User: What surface does this minibinder cover on its target, a thioredoxin-like fold domain-containing protein from a hydrothermal vent metagenome?

Target: MRVNIQLILGKQTTQSQATQNIWQSTCDDMALSLQVASTENEDGQLLVETLALRTLPALVVDSRVIAVGHPDKISATKILQSLKEKN

Starting binder: MNKKIEKKLRKAVEILEKLGLSAFAKRVKKYLDSLSEEDKDVLLIQIQMVLEAIKEYAEENGLSEEEVAEIFKDELEEFFDEIIEFLLQ

A model of the two together, with the target as the first chain:
């Protein structure tokens, strides 16, 4: 099963970097591919506009917002496990 | 203990009510018994992440948490509606 998982970051900070590392590590553990975009470039800005995102960071799967904010590793794992079980 | 997840979830819902997100809090209570323990855990995680995001936004912008919740009320209620629908499928 292949899903399109995108992490959309707002402003680049130490916290956004830690969040990216957590989502990337969790995707790696589960053999999932993660795409990362940031509102600091045009691709991220377009995604925010297209999906009408107002809360960032946001994890988006197949054009649906699945999570917002800053998870710890355990929380991220549970969210992605739920995604795999229901897809 | 599985009962601890439900207790934490009910407490998180009370916080949402105090922030003015009472329509969503009522909907969570309505479907609480229909969710598996694993789905309750995921719902709790999602609520906690949103509550933390509200707190951070409030701190960064010099706002109360209630003010932030009101600013994002429609978006938060839509997001939670989608999460509940996802969990119930």
């Amino acid at each position: 099963m292949r899903v399109n998982i995108q992490l959309i970051l707002g402003k680049q900070t130490t916290q956004s970097q830690a969040t990216q590392n957590i989502w990337q590590s969790t995707c790696d553990d589960m053999a999932l591919s993660l795409q990362v975009a940031s509102t600091e470039n045009e691709d991220g800005q377009l995604l925010v506009e297209t999906l009408a995102l107002r809360t960032l960071p946001a994890l988006v799967v197949d054009s649906r917002v699945i999570a917002v904010g800053h998870p710890d590793k355990i929380s991220a794992t549970k969210i992605l496990q739920s995604l795999k079980e229901k897809n | 203990m599985n009962k601890k997840i439900e207790k934490k979830l009910r407490k998180a819902v009370e916080i949402l009510e105090k922030l003015g997100l009472s329509a969503f809090a009522k909907r969570v209570k309505k479907y609480l018994d229909s969710l598996s323990e694993e789905d309750k855990d995921v719902l709790l995680i999602q609520i906690q992440m949103v509550l933390e995001a509200i707190k951070e936004y409030a701190e960064e912008n010099g706002l109360s948490e209630e003010e932030v919740a009101e600013i994002f009320k429609d978006e938060l209620e839509e997001f939670f509606d989608e999460i509940i629908e996802f969990l119930l499928q």

Reply: The binder's third and fourth helices lie across the target's strand from Arg64 to Val68, the neighboring loops that hold Arg54 and Pro71, and the helix running from Ser75 to Lys86. Every structure and binding effect here is a computed prediction, not a measurement.

User: What does E82G do in the binder's fourth helix?

Reply: It is predicted to be harmless, with no real gain, so the starting design remains the current lead. Glu82 only grazes target Val65. Glycine makes a backbone hydrogen bond to target Arg64, while binder Met49 loses touch with target Gly69.

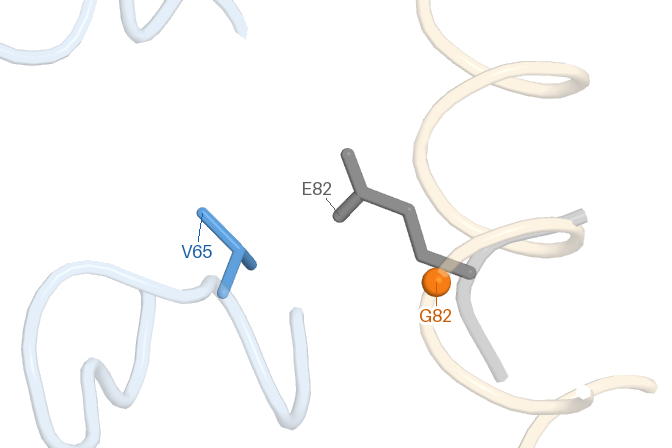
E82G beside target Val65, with the old side chain gray, the new one orange and target residues blue. In every panel, a dashed line is a polar contact in that particular model; the text follows the consensus of the predictions, so the two can differ.

User: And D39I, in the third helix?

Reply: This mutant is expected to be a weaker binder. Asp39 forms a salt bridge with target Lys86, which isoleucine cannot do. That loss is a plausible cause, though the mutant's placement is too uncertain to describe new contacts.

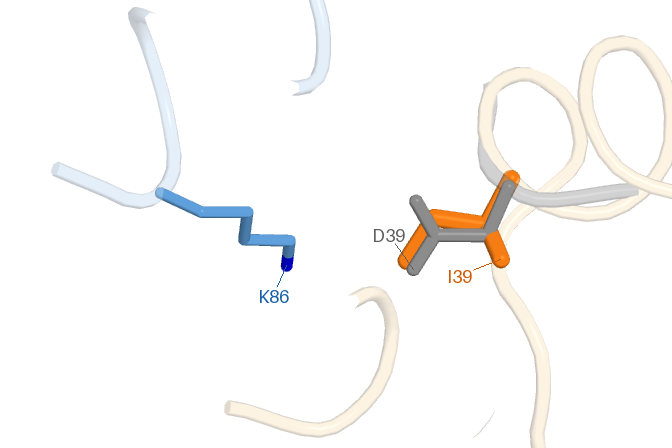
D39I near target Lys86.

User: How about E52L+F79Y?

Reply: The pair is predicted to destabilize the complex. Binder position 52 makes no lasting contact either way. Phe79 lies along the target strand from Val65 to Val68; tyrosine adds a hydrogen bond to the Val68 backbone but loses Ile66. The altered fit may be the cost, though neither swap appears alone.

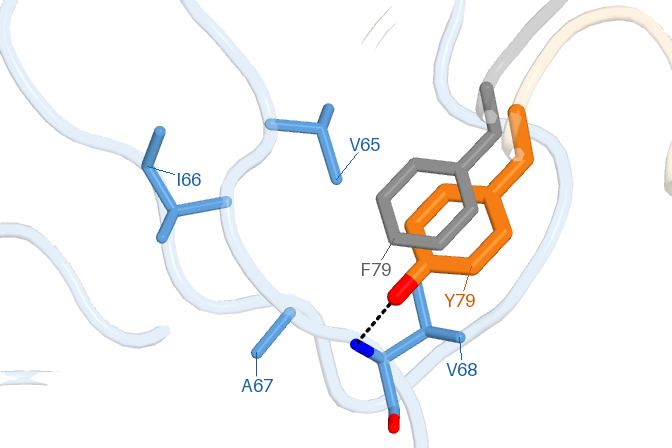
F79Y against target Val65, Ile66, Ala67 and Val68.

User: What happens with I45S+E82D?

Reply: Together they are predicted to be harmful, and the binder has no reliable position on the target. Ile45 rests against Ser75, Lys78 and Ile79 of the target helix, whereas Glu82 hardly reaches Val65. Trading that hydrophobic bulk for a small, polar serine is the likelier problem.

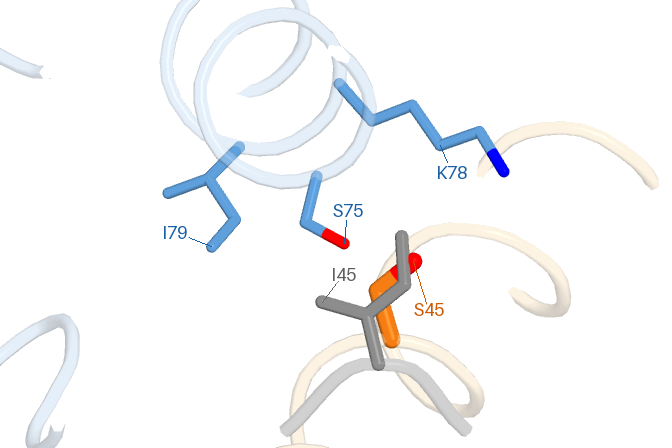
I45S facing target Ser75, Lys78 and Ile79.

User: What about Q46H+E56Q?

Reply: This is expected to be a stronger binder, and it becomes the current lead. Gln46 hydrogen bonds to the backbone of target Ile66, while histidine instead sets its ring against target Ala67 and Ile79. Gln56 keeps the hydrogen bond that Glu56 makes to target Gln15, without the charge. Better packing or the lost charge could each contribute.

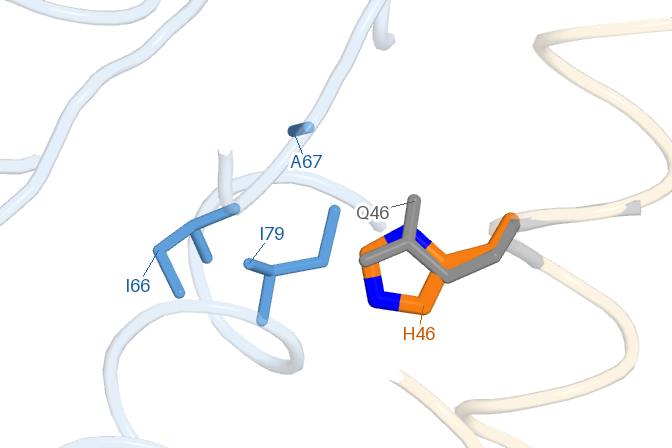
Q46H among target Ile66, Ala67 and Ile79.

User: What does F79W do to that lead?

Reply: It is predicted to destabilize the complex. Phe79 here covers target Val65, Ile66 and Ala67. Tryptophan exchanges Ile66 for Val68, and binder Glu75 loses its hydrogen bond to the target's Arg54 backbone. The larger ring may disturb how the helix sits, so phenylalanine stays.

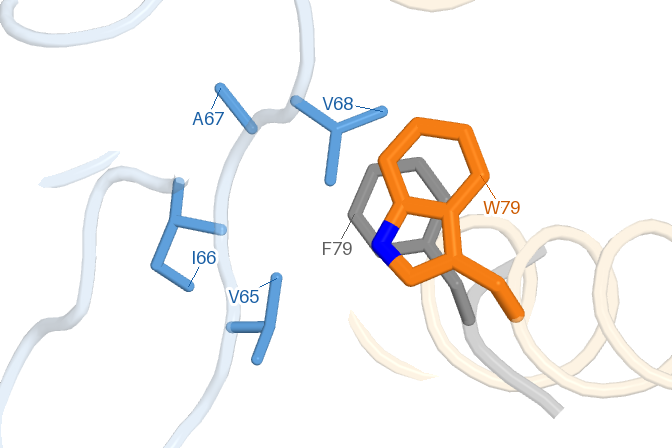
F79W over target Val65, Ile66, Ala67 and Val68.

User: And F86Y, near the binder's end?

Reply: The swap is predicted to be harmless but no improvement, and it is not kept. Phe86 touches target Ser82, Leu83 and Lys86, while tyrosine retains only Lys86. The ring's other contacts appear dispensable.

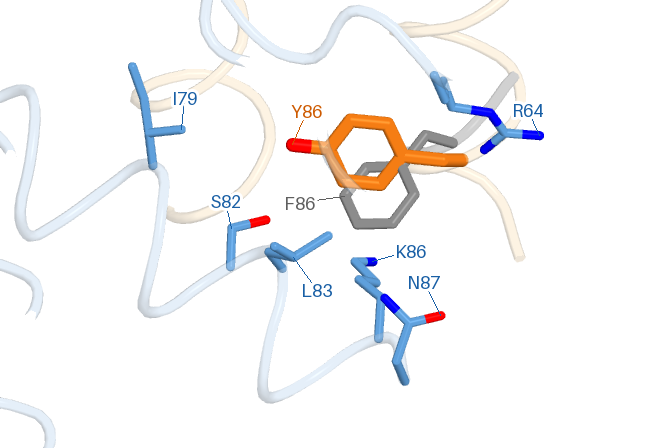
F86Y with target Arg64, Ile79, Ser82, Leu83, Lys86 and Asn87.

User: How does E75F+F79R fare?

Reply: A weaker binder is expected. Glu75 hydrogen bonds to the target loop at Arg54 and Thr55; phenylalanine leans on Leu53 through Thr55 but cannot supply those bonds. Arg79 trades target Ile66 for Val68 and brings a charge onto a hydrophobic strand. Either could outweigh the new contacts between binder His46 and target Ile66.

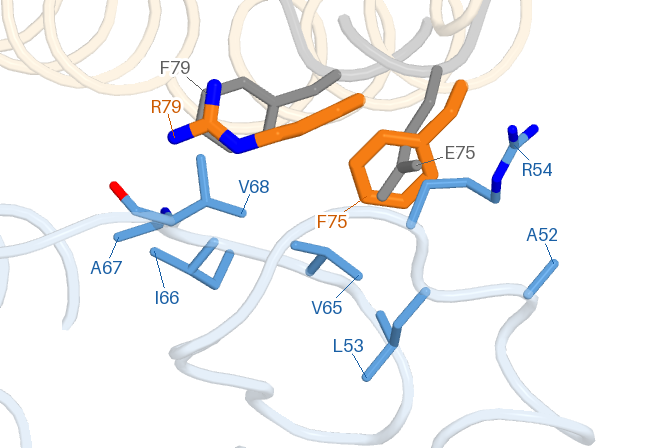
E75F+F79R with target Ala52, Leu53, Arg54 and the stretch from Val65 to Val68.

User: What about F72E?

Reply: It is predicted to leave stability about the same, so the current lead stands. Phe72 lies against target Arg54, and glutamate keeps that contact while adding a salt bridge. The attraction may only repay the cost of drawing charged groups out of water.

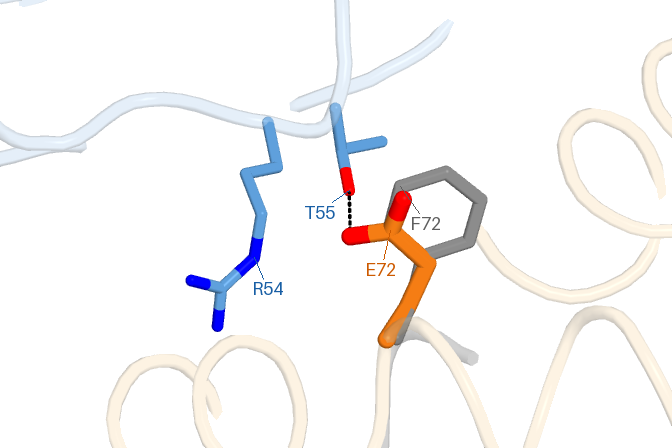
F72E beside target Arg54 and Thr55.

User: And F86M?

Reply: Methionine is predicted to be helpful, making this mutant the current lead. Of phenylalanine's partners on the target, Ser82, Leu83 and Lys86, it keeps only Lys86. Tyrosine does the same without a gain, so the contacts don't explain the result. A flexible chain may simply fit more easily than a ring.

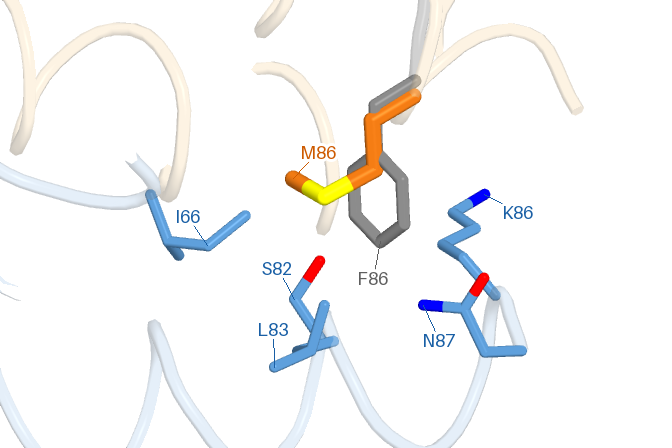
F86M with target Ile66, Ser82, Leu83, Lys86 and Asn87.

User: What comes of D41W+M86I?

Reply: The pair is predicted to destabilize the complex severely, leaving no trustworthy binding arrangement. Tryptophan removes Asp41's salt bridge to target Lys78, and a stiffer, branched isoleucine replaces the methionine lying against target Lys86. Their separate effects are unknown.

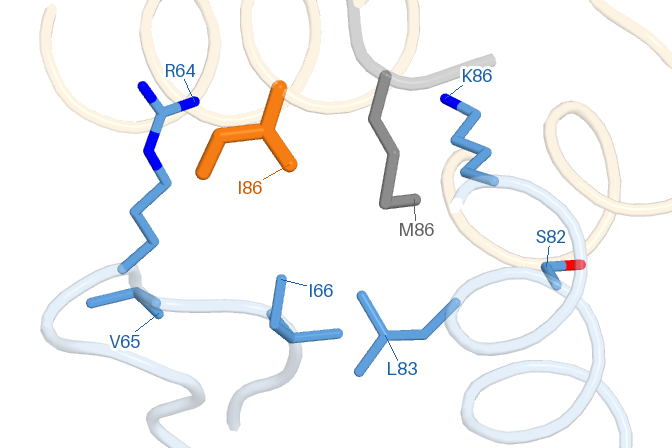
M86I with target Arg64, Val65, Ile66, Ser82, Leu83 and Lys86.

User: And D39A+D41S?

Reply: This is expected to be a much weaker binder, and where it would sit is uncertain. Asp39 and Asp41 pair with target Lys86 and Lys78, respectively, and neither alanine nor serine carries the charge to do so. The salt bridges may help hold the binder in register along the target helix.

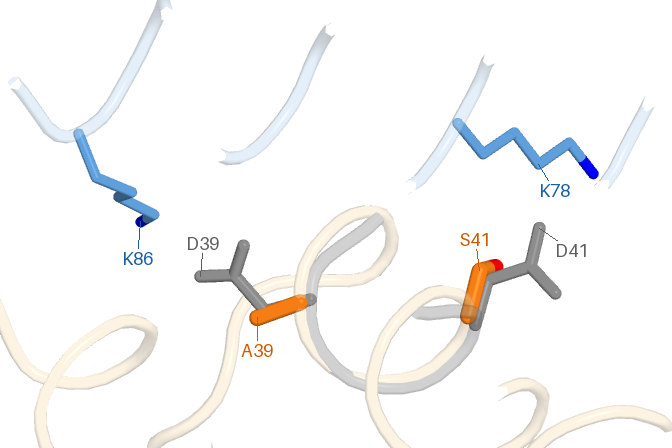
D39A+D41S laid onto the earlier design's pose, with target Lys78 and Lys86.

User: What does I83V+M86G do?

Reply: It is predicted to be very harmful. Binder position 83 loses its faint contact with target Ile66, and Gly86 only brushes the target Lys86 that methionine rests on. Binder Asp41 gains packing on target Lys78, but Phe79 loses target Val68. Shrinking both side chains probably leaves this end underpacked, and glycine may also loosen the helix.

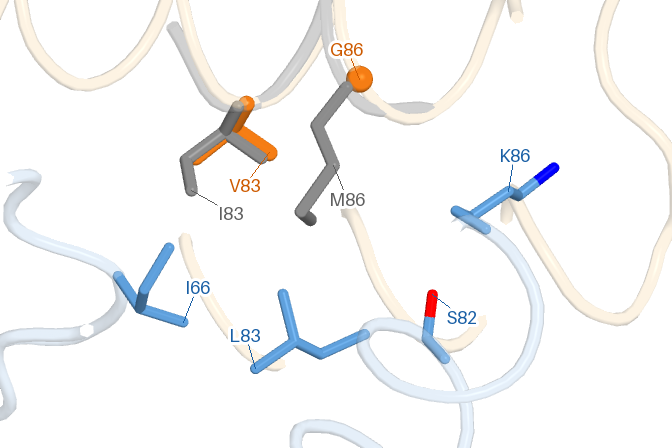
I83V+M86G with target Ile66, Ser82, Leu83 and Lys86.

User: How about E38Q+M49A?

Reply: A far weaker binder is expected. Gln38 replaces a like-charge encounter with target Glu85 by a hydrogen bond, which looks favorable. But Met49 reaches target Gly69, Pro71 and Ile79, while alanine merely skims Val68. The emptied space is the likely cause, and new packing by binder Asp41 and Val42 on target Lys78 does not make up for it.

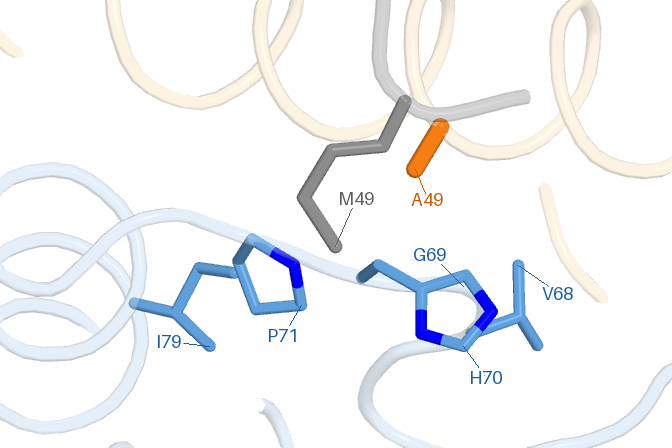
M49A with target Val68, Gly69, His70, Pro71 and Ile79.

User: What happens with A53W+E82G?

Reply: They are predicted to stabilize the complex greatly, and this becomes the current lead. Neither Ala53 nor Glu82 holds a steady contact beforehand. Trp53 lies against target Thr55 and Val68 and hydrogen bonds to the Leu56 backbone, while Gly82 bonds through its backbone to target Arg64. Binder Ile71, Phe72 and Glu75 also gain contacts with the target loop from Leu53 to Thr55. Since E82G alone changes little in the starting design, tryptophan probably supplies most of the gain, though the swaps may cooperate.

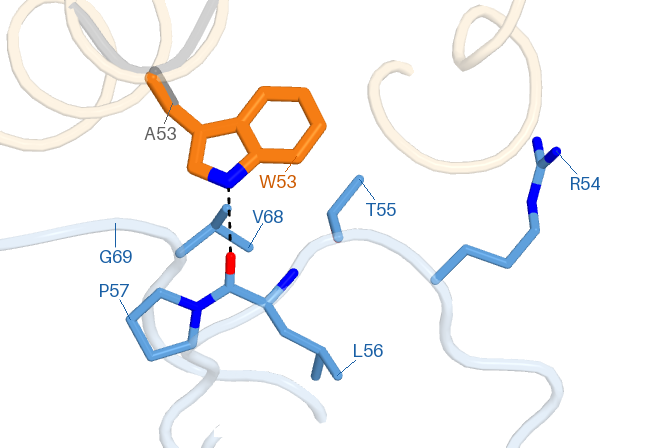
A53W with target Arg54, Thr55, Leu56, Pro57, Val68 and Gly69.

User: And H46W+L76Y?

Reply: These are predicted to be highly harmful. Trp46 gives up histidine's packing on target Ala67 and Ile79 for a hydrogen bond to the Ile66 backbone, and Tyr76 scarcely meets target Thr55, where leucine sits snugly. Binder Phe79 and Met86 gain contacts, but Met49, Trp53 and Phe72 each lose one. The bulkier rings may force the interface to rearrange.

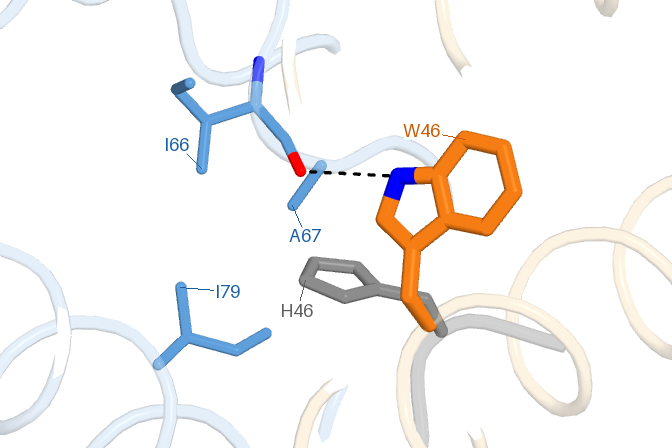
H46W among target Ile66, Ala67 and Ile79.

User: What about K40M+F79H?

Reply: The combination is predicted to be harmless, without displacing the current lead. Binder position 40 has no stable contact before or after. His79 keeps target Ala67 and Val68 but lets go of Val65 and Ile66, suggesting that a compact ring can suffice here.

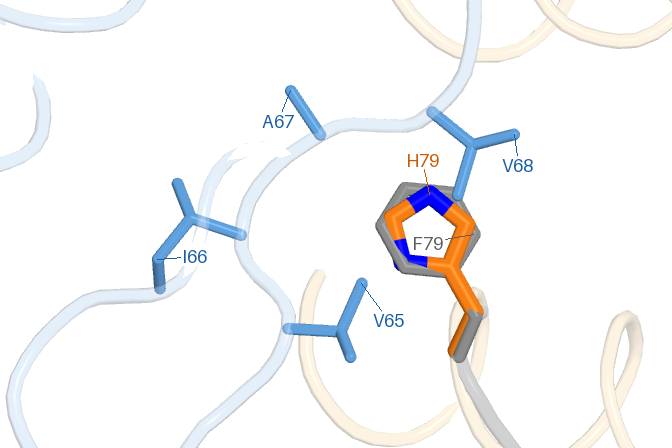
F79H along target Val65, Ile66, Ala67 and Val68.

User: How does E75P+Q89E turn out?

Reply: It is predicted to destabilize the complex. Proline still touches target Arg54 and Thr55, but loses Glu75's hydrogen bonds to both and its salt bridge with Arg54, and it may distort the helix. Binder Trp53 also loses target Val68, and Phe72 loses Arg54. Glu89 gives up only a glancing contact with target Lys86, so proline is the likelier cause.

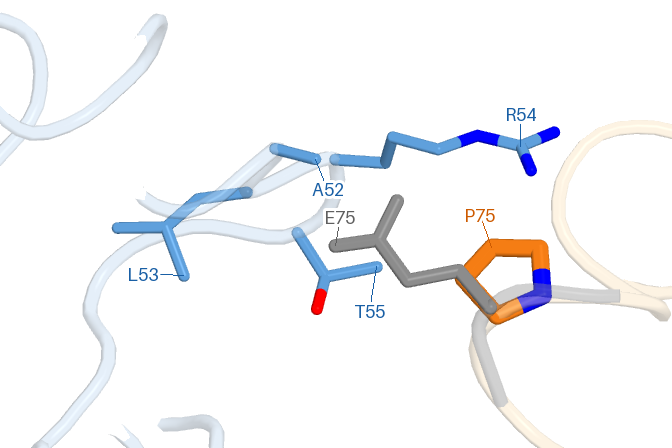
E75P beside target Ala52, Leu53, Arg54 and Thr55.

User: And K73L+F79H?

Reply: This is expected to be about as strong a binder as the current lead, which stays. Neither lysine nor leucine at binder position 73 engages the target steadily. His79 again holds only target Ala67 and Val68, supporting the idea that histidine is tolerated in this background.

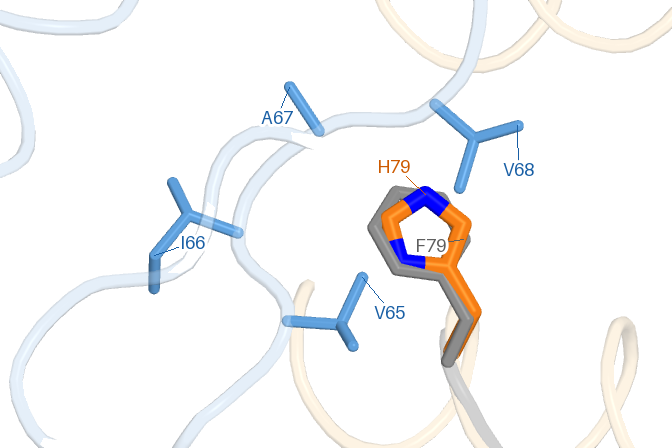
F79H with target Val65, Ile66, Ala67 and Val68.

User: Which design comes out best overall?

Reply: The one carrying Q46H+A53W+E56Q+E82G+F86M. It has a confidently modelled interface and is expected to be a much stronger binder than the start.

Final binder: MNKKIEKKLRKAVEILEKLGLSAFAKRVKKYLDSLSEEDKDVLLIHIQMVLEWIKQYAEENGLSEEEVAEIFKDELEEFFDGIIEMLLQ

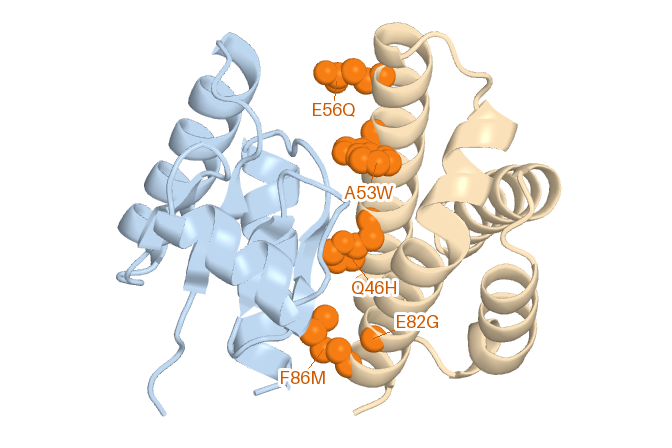
The final complex, with the target pale blue, the binder pale orange and side chains that differ from the start as orange spheres.

User: So what does this target want from a binder?

Reply: The predictions favor a well-filled, largely hydrophobic center. On the binder, that means Ile45 against the target helix, His46 on Ala67 and Ile79, Met49 reaching Gly69 and Pro71, and Trp53 spanning Thr55 and Val68. Along the target strand, binder position 79 suits a modest ring, phenylalanine or histidine, while 82 needs no side chain. At 86, flexible methionine is preferred to an aromatic ring.

Around that center, they favor acidic side chains: binder Asp39 and Asp41 for target Lys86 and Lys78, and Glu75 for the Arg54 and Thr55 loop. Binder Gln56 keeps a polar link to target Gln15.

They disfavor removing those acids, cutting back positions 45, 49 or 86, and putting larger rings at 46, 76 or 79, although much of that evidence comes from paired swaps. An added hydrogen bond or salt bridge does not by itself ensure a predicted gain, especially when packing is lost elsewhere.